Q: The target is a head-tail joining protein from Methylobacteriaceae.

Target sequence: MIDFAALALGPGIAAFGRPVTVTPIGGRPPIPPFSATGVWTSRVTEVVVGPDETMNSRVITLGIALASWPASPRQGWAVRVPAAGSLVDEGSFWIDHIDLDGQGGATLTLKNQQQGT

Starting nanobody sequence: QLQLQESGPGLVKPSETLSLTCTVSGGSISAIGVSWGWIRQPPGKGLEWIGHIFQGGLTYYNPSLENRVTISVDTSKNQFSLKLSSVTAADTAVYYCARVDYGYGSSGDDDKEYRGQGTLVTVSS

Folding the sequences together gives this model.
């Protein structure tokens, strides 16, 4: 069972969090890019795409404490997950969906930004 | 009720530093999810954001002014300040301090701005 009180308390996320760079869009005045941390999770789920047909889909989330971010996240903001220690560069994402837990935390659903050649 | 009050000299000589203070009452300067900043309106022109600061010291300054602007916070006095160096007559304006509460929507339309009454600063010999 996930302890939401531990996730909502900034020290827990800071101790276990994955460093990210956030690039906001919108805002008046503009919000500058900032560094943050969150609990990064990537897992595969099966999705039905037709009769007798399924495919795998990655669900990527970032769990955050709202108080540890200088500004509240919004849909469409960019999130960069660079290499950190032995962890590989996961690339760039955008915030697709935000689920508030009502206890000072949020779960951000991230989508991959397409990397062109 | 949140109130923002500008204070400082109304007359500044060219090449000197314009210095203003905003006193916050009815709310805490350490509030989460908000920014504190300065707006100006030169005579006959629109409003122009100068910059703002978040808790933890993250700042954004208007690129046209960033070499001359410093915004700082004094949490013990519940105040924040503006310093604009090397002023000229072009810096004559009504200056407002402001707080912005950023919404959760995908655009800036959810943002809520609270603004002081404004103070005229004239740059003149």
């Amino acid at each position: 069972m996930i302890d939401f009180a531990a996730l909502a308390l900034g020290p827990g996320i800071a101790a276990f969090g994955r460093p990210v760079t956030v690039t906001p869009i919108g805002g008046r005045p503009p919000i500058p890019p900032f560094s943050a941390t969150g609990v990064w999770t990537s897992r595969v789920t099966e999705v039905v795409v037709g009769p007798d047909e399924t495919m795998n889909s990655r669900v990527i989330t970032l769990g955050i404490a709202l108080a540890s971010w200088p500004a509240s996240p919004r849909q469409g903001w960019a999130v960069r997950v660079p290499a950190a220690g032995s962890l590989v560069d996961e690339g760039s994402f955008w915030i697709d969906h935000i689920d508030l837990d009502g206890q000072g935390g949020a779960t951000l659903t991230l989508k991959n930004q397409q990397q062109g050649t | 009720q949140l109130q923002l009050q500008e204070s400082g000299p109304g007359l500044v000589k060219p090449s000197e530093t314009l210095s203003l203070t905003c006193t916050v009452s009815g709310g805490s300067i350490s509030a989460i999810g908000v920014s504190w900043g300065w707006i100006r309106q030169p005579p006959g022109k629109g409003l122009e954001w100068i910059g703002h600061i978040f808790q933890g010291g993250l700042t954004y300054y208007n690129p046209s002014l960033e070499n001359r602007v410093t915004i700082s916070v004094d949490t013990s006095k519940n105040q924040f300040s503006l310093k604009l160096s090397s002023v000229t007559a072009a810096d004559t304006a009504v200056y407002y301090c402001a707080r912005v509460d950023y919404g959760y929507g995908s655009s800036g339309d959810d943002d809520k701005e609270y603004r002081g009454q404004g103070t005229l600063v004239t740059v003149s010999s």

A: All structures and outcomes here are computed predictions, plausible but not confirmed by measurement.

Q: Numbering sequentially along each chain, the first step makes the binder swaps Leu58Asp, Val100Pro and Gly105Leu. What happens?

A: Leu58 rests on the target's Pro32, Phe34 and Pro70, while the other two only graze the target. The calculation strongly disfavors the trio and finds no reliable bound arrangement. A charge against a nonpolar patch could be responsible, as could a distorted CDR3 loop. The starting design remains the parent sequence.

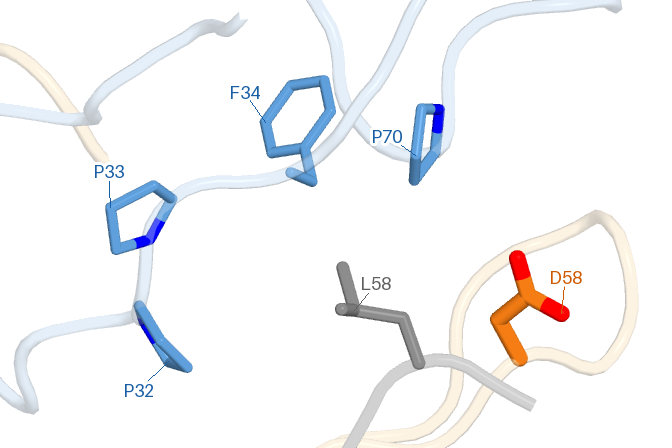
Leu58Asp near target Pro32, Phe34 and Pro70, with the old side chain gray, the new one orange and target residues blue. Each close-up shows one of several predicted models, with close polar atoms joined by dashes; the description keeps to bonds found in a majority of the models.

Q: What about Asp111Phe?

A: Asp111, in CDR3, forms a salt bridge with target Arg74. The swap is predicted to make little difference and is not kept. Phenylalanine lies against target Gly27 and Arg74, and binder Tyr102 loses a hydrogen bond. The new packing may roughly offset the lost polar interactions.

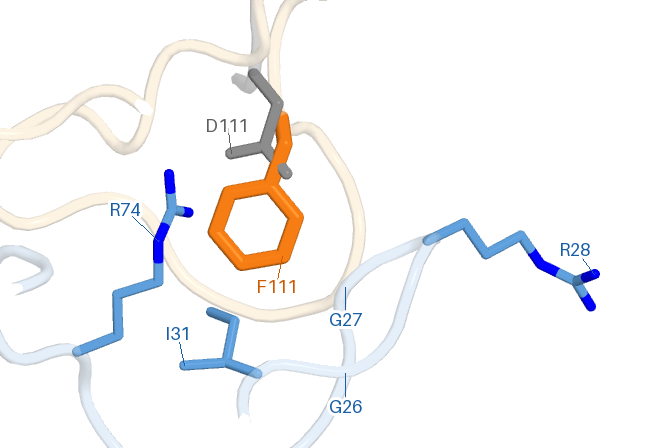
Asp111Phe beside target Gly27, Arg28 and Arg74.

Q: How does Tyr60Trp fare?

A: Tyr60, in CDR2, touches the target's Pro30 and Pro32. Tryptophan is favored by the calculation and enters the parent sequence. It keeps both contacts and also reaches target Pro29. Proline rings stack well on aromatic faces, so the broader indole probably covers this loop better.

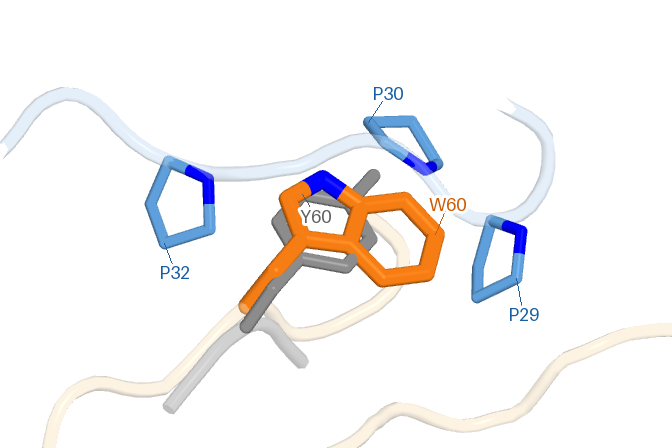
Tyr60Trp with target Pro29, Pro30 and Pro32.

Q: And Trp60Met at the same position?

A: Trp60 spans target Pro29, Pro30 and Pro32. Replacing it is a large predicted loss, so tryptophan stays. Methionine lets go of Pro29, and although the CDR3 backbone gains hydrogen bonds to target Arg74, a flexible chain seems a poor substitute for a flat ring.

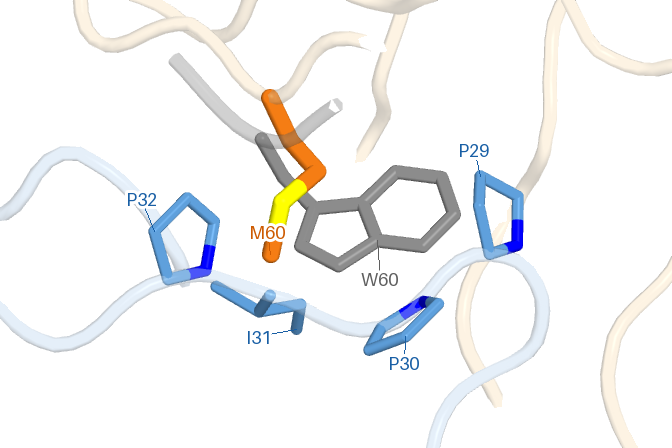
Trp60Met along the target stretch from Pro29 to Pro32.

Q: What do Gly33Met and Asp110Thr do together?

A: Gly33, in CDR1, only brushes target Pro70, and Asp110, in CDR3, has no lasting contact. The pair is expected to help, and both are carried forward. Met33 settles against target Leu66, Trp69, Ala71 and Ser72, and the backbone of binder Tyr102 gains a hydrogen bond to that serine. Thr110 has no steady partner here. Filling empty, largely nonpolar space is a plausible explanation, though neither swap is tested alone.

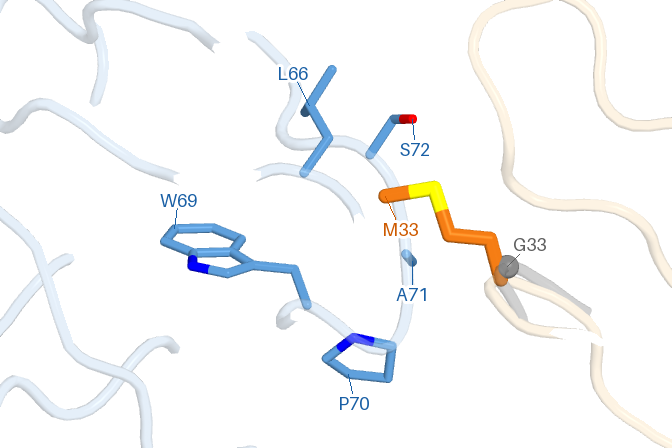
Gly33Met among target Leu66, Trp69, Pro70, Ala71 and Ser72.

Q: What follows from Ala31Gly, Val100Tyr and Tyr102His?

A: Ala31 has no regular partner, Val100 skims target Pro29, and Tyr102 touches target Ile31 and Ala71 while its backbone bonds to Ser72. This step is a predicted gain, and all three join the parent sequence. Tyr100 now presses on Pro29, His102 retains most of the old contacts, and Gly31 stays free. Binder Trp49, in the framework, adds target Arg28 and Pro30. Fuller aromatic cover of the proline loop may be the reason, but the credit cannot be divided.

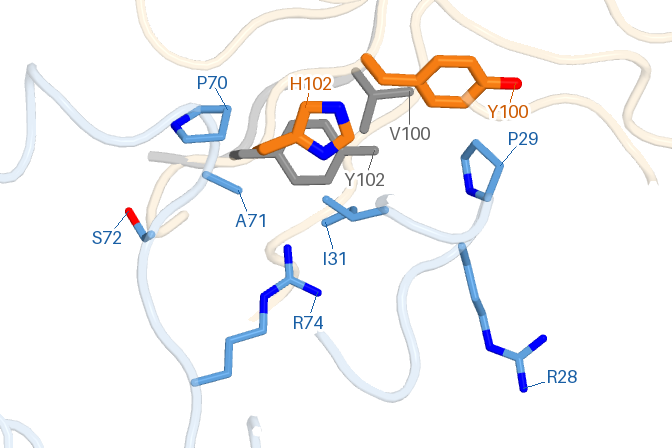
Tyr102His and Val100Tyr near target Pro29, Ile31, Ala71 and Ser72.

Q: How about Ile32Trp with Trp60Val?

A: Ile32, in CDR1, leans on target Ala67, and Trp60 covers the target's proline loop. The calculation disfavors the pair, so it is dropped. Trp32 contacts target Leu66 and Ala67 and hydrogen-bonds to their backbone, but Val60 misses Pro29. As with methionine, losing the ring at position 60 is the likely cost.

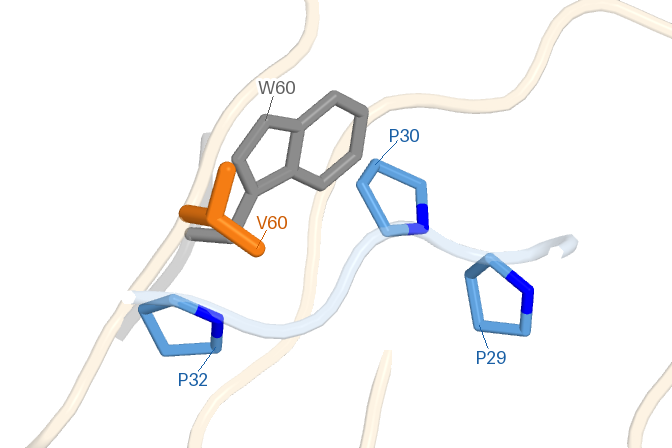
Trp60Val facing target Pro29, Pro30 and Pro32.

Q: What is the effect of Leu58Gly, Tyr104Ile and Thr110Ser?

A: Leu58 sits on target Pro32, Phe34 and Pro70. Tyr104 meets target Ser72, Pro73 and Leu100, hydrogen-bonding to the serine and the proline's backbone, and Thr110 by now bonds to target Arg74. These swaps are expected to hurt and are set aside. Gly58 and Ser110 hardly reach the target, and Ile104 keeps only Leu100. Each side chain shrinks and sheds contacts, so any of them could contribute.

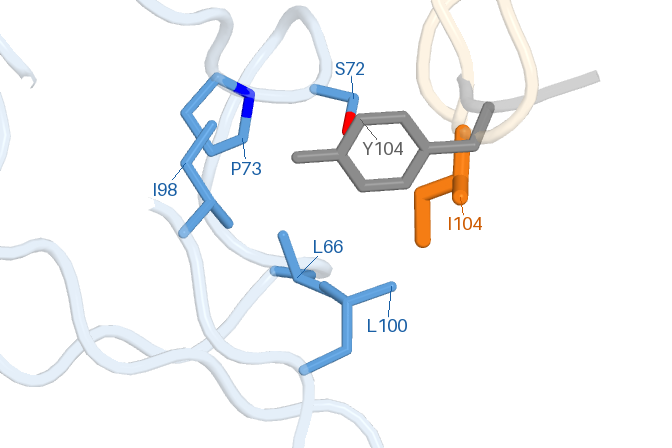
Tyr104Ile with target Ser72, Pro73 and Leu100.

Q: And Ile32Tyr, Leu58Gln and His102Asn?

A: Ile32 touches target Ala67, Leu58 the patch around target Phe34, and His102 target Ile31, Ala71 and Ser72. The predicted loss is large, leaving the parent sequence unchanged. No dependable pose emerges, so contacts cannot explain it, although polar amides may suit these mostly nonpolar surfaces poorly.

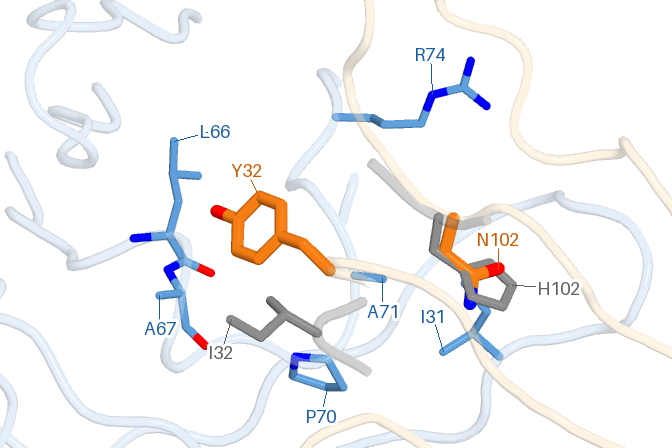
His102Asn and Ile32Tyr near target Ile31, Ala67 and Ala71.

Q: What does Tyr100Trp do?

A: Tyr100 lies against target Pro29. The calculation is essentially indifferent, and tyrosine stays. Tryptophan touches the same proline and nothing new, suggesting that one aromatic ring already covers the available surface.

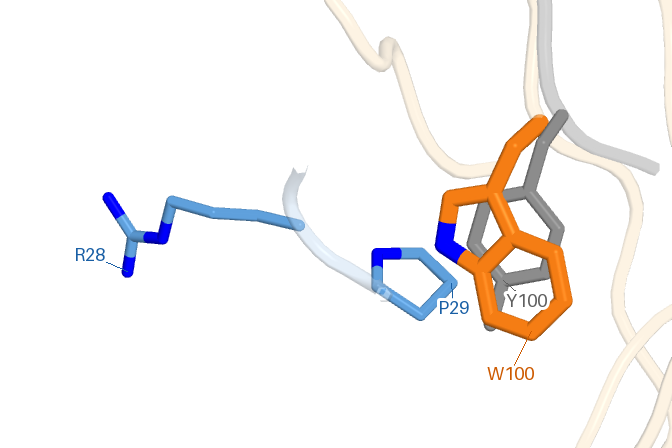
Tyr100Trp beside target Arg28 and Pro29.

Q: What about Phe54Pro and Thr59Leu, both in CDR2?

A: Phe54 nestles among target Ile31, Pro32 and Pro70, whereas Thr59 just grazes Pro32. This step is strongly disfavored by the calculation and is discarded. Pro54 makes no sustained contact, Leu59 remains peripheral, and binder Trp60 slips off target Pro29. Proline probably empties a hydrophobic site and may also bend the loop, though its effect is not isolated.

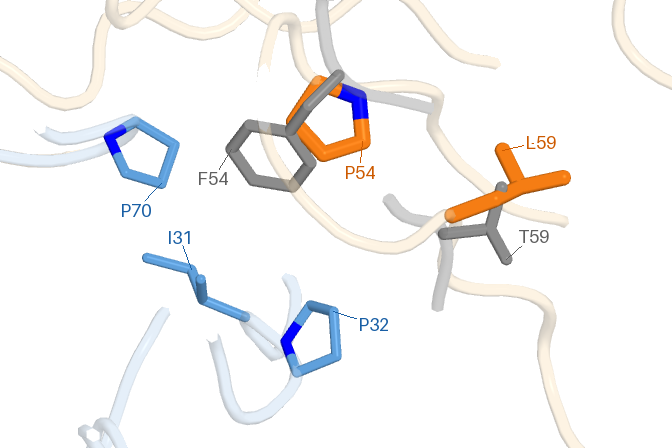
Phe54Pro and Thr59Leu with target Ile31, Pro32 and Pro70.

Q: How does Asp111Glu come out?

A: Asp111 now touches target Arg28 and bonds to its backbone, besides pairing with Arg74. Neither gain nor loss is predicted, so aspartate remains. Glutamate preserves the salt bridge, still bonds to Arg28 and reaches target Pro29, while binder Thr110 loses its hydrogen bond and binder Met33 leaves target Trp69. These small changes may cancel.

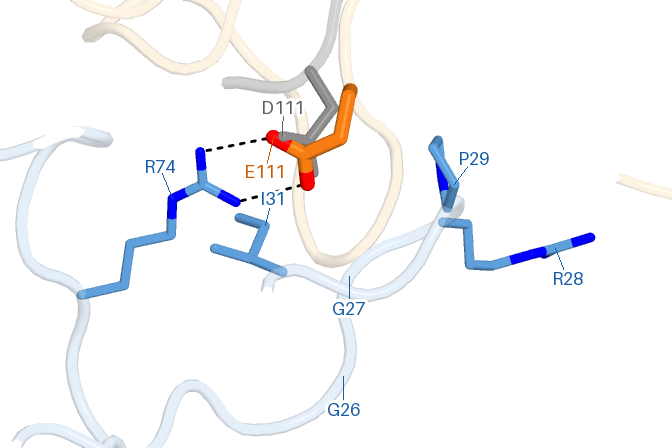
Asp111Glu near target Arg28, Pro29 and Arg74.

Q: What happens with Leu58Met, Trp60Ile and Gly103Gln?

A: Leu58 covers target Pro32, Phe34 and Pro70, Trp60 lies along the proline loop, and Gly103 brushes target Ser72. The combination is a predicted loss and is not adopted. Met58 keeps leucine's partners and Gln103 adds nothing, but Ile60 loses target Pro29, and binder Thr110 parts from target Arg74. The missing indole is again a reasonable suspect.

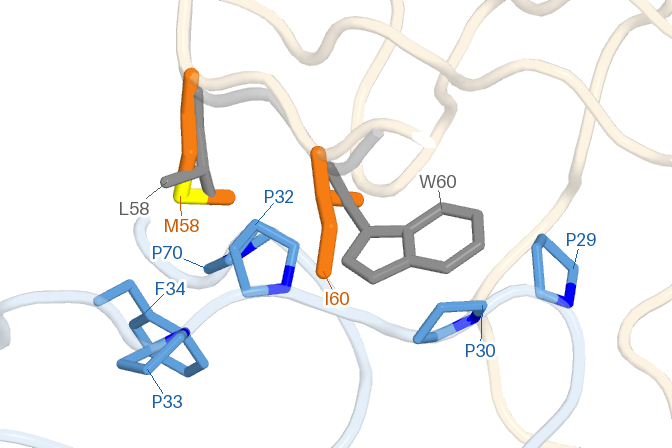
Leu58Met and Trp60Ile with target Pro29, Pro30, Pro32, Phe34 and Pro70.

Q: And Phe54Leu, Leu58Gly and Thr110Ser?

A: Phe54 and Leu58 share the surface around target Pro32 and Pro70, and Thr110 bonds to target Arg74. Together the swaps are expected to hurt, so the parent sequence stands. Leu54 keeps phenylalanine's partners and even adds target Phe34, but Gly58 and Ser110 retain only glancing contact. That pair also appears in an earlier disfavored step, so it may matter more than the leucine.

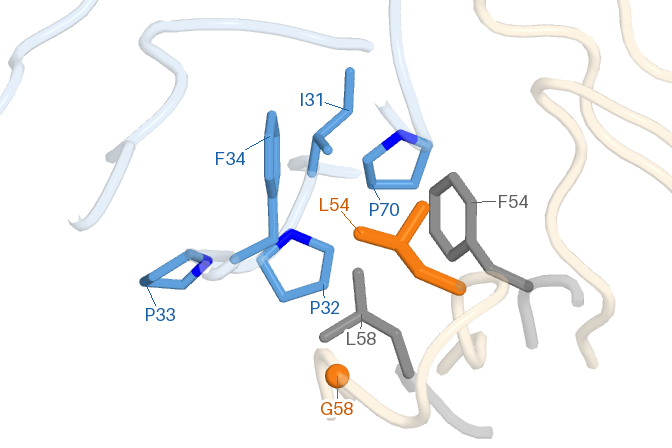
Phe54Leu and Leu58Gly near target Ile31, Pro32, Phe34 and Pro70.

Q: What comes of Phe54Met with Tyr104Val?

A: Phe54 contacts target Ile31, Pro32 and Pro70, and Tyr104 contacts target Ser72, Pro73 and Leu100. The calculation disfavors this step, and neither swap is kept. Met54 holds the same partners, while Val104 retains only Leu100 and loses the hydrogen bonds. Like isoleucine, valine may be too short to stand in for tyrosine, though methionine could share the blame.

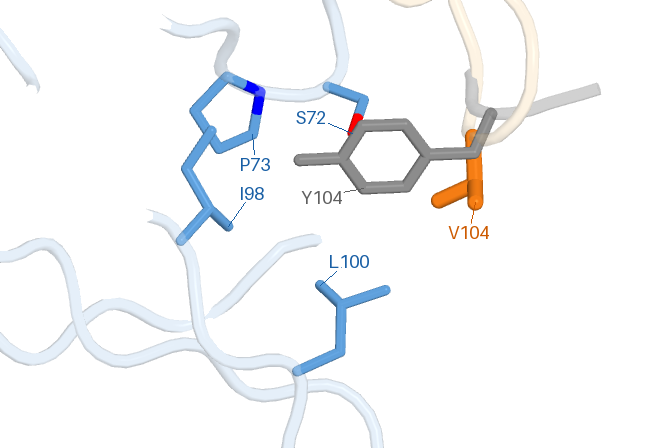
Tyr104Val beside target Ser72, Pro73 and Leu100.

Q: Which design is best overall?

A: The one carrying Ala31Gly, Gly33Met, Tyr60Trp, Val100Tyr, Tyr102His and Asp110Thr. It is a large predicted gain over the start, with a confidently modelled interface.

Its sequence is: QLQLQESGPGLVKPSETLSLTCTVSGGSISGIMVSWGWIRQPPGKGLEWIGHIFQGGLTWYNPSLENRVTISVDTSKNQFSLKLSSVTAADTAVYYCARYDHGYGSSGDTDKEYRGQGTLVTVSS

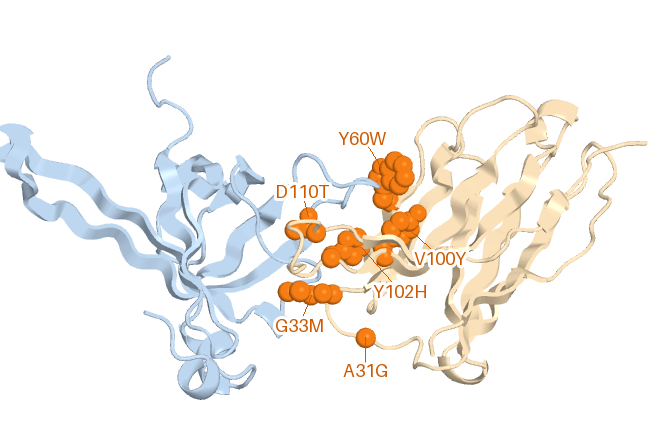
The whole final complex, with the target pale blue, the binder pale orange and side chains that differ from the start as orange spheres.

Q: What does this target want from a binder?

A: The predictions favor aromatic faces around the target's Pro29, Pro30 and Pro32. Tryptophan at binder position 60 has the clearest support, alongside binder Trp49, His52 and either tyrosine or tryptophan at 100. They also favor substantial hydrophobic side chains at binder positions 54 and 58, methionine at 33 reaching toward target Leu66 and Trp69, and binder His102 and Tyr104 along target Ser72, although this evidence comes from combined swaps. Near target Arg74, binder Thr110 and Asp111 supply polar contacts, with glutamate or phenylalanine tolerated at 111.

The favored designs avoid nonaromatic residues at binder position 60, glycine or polar residues at 58, proline at 54 and short branched side chains at 104. Extra contacts elsewhere should not be expected to make up for uncovering the target's prolines.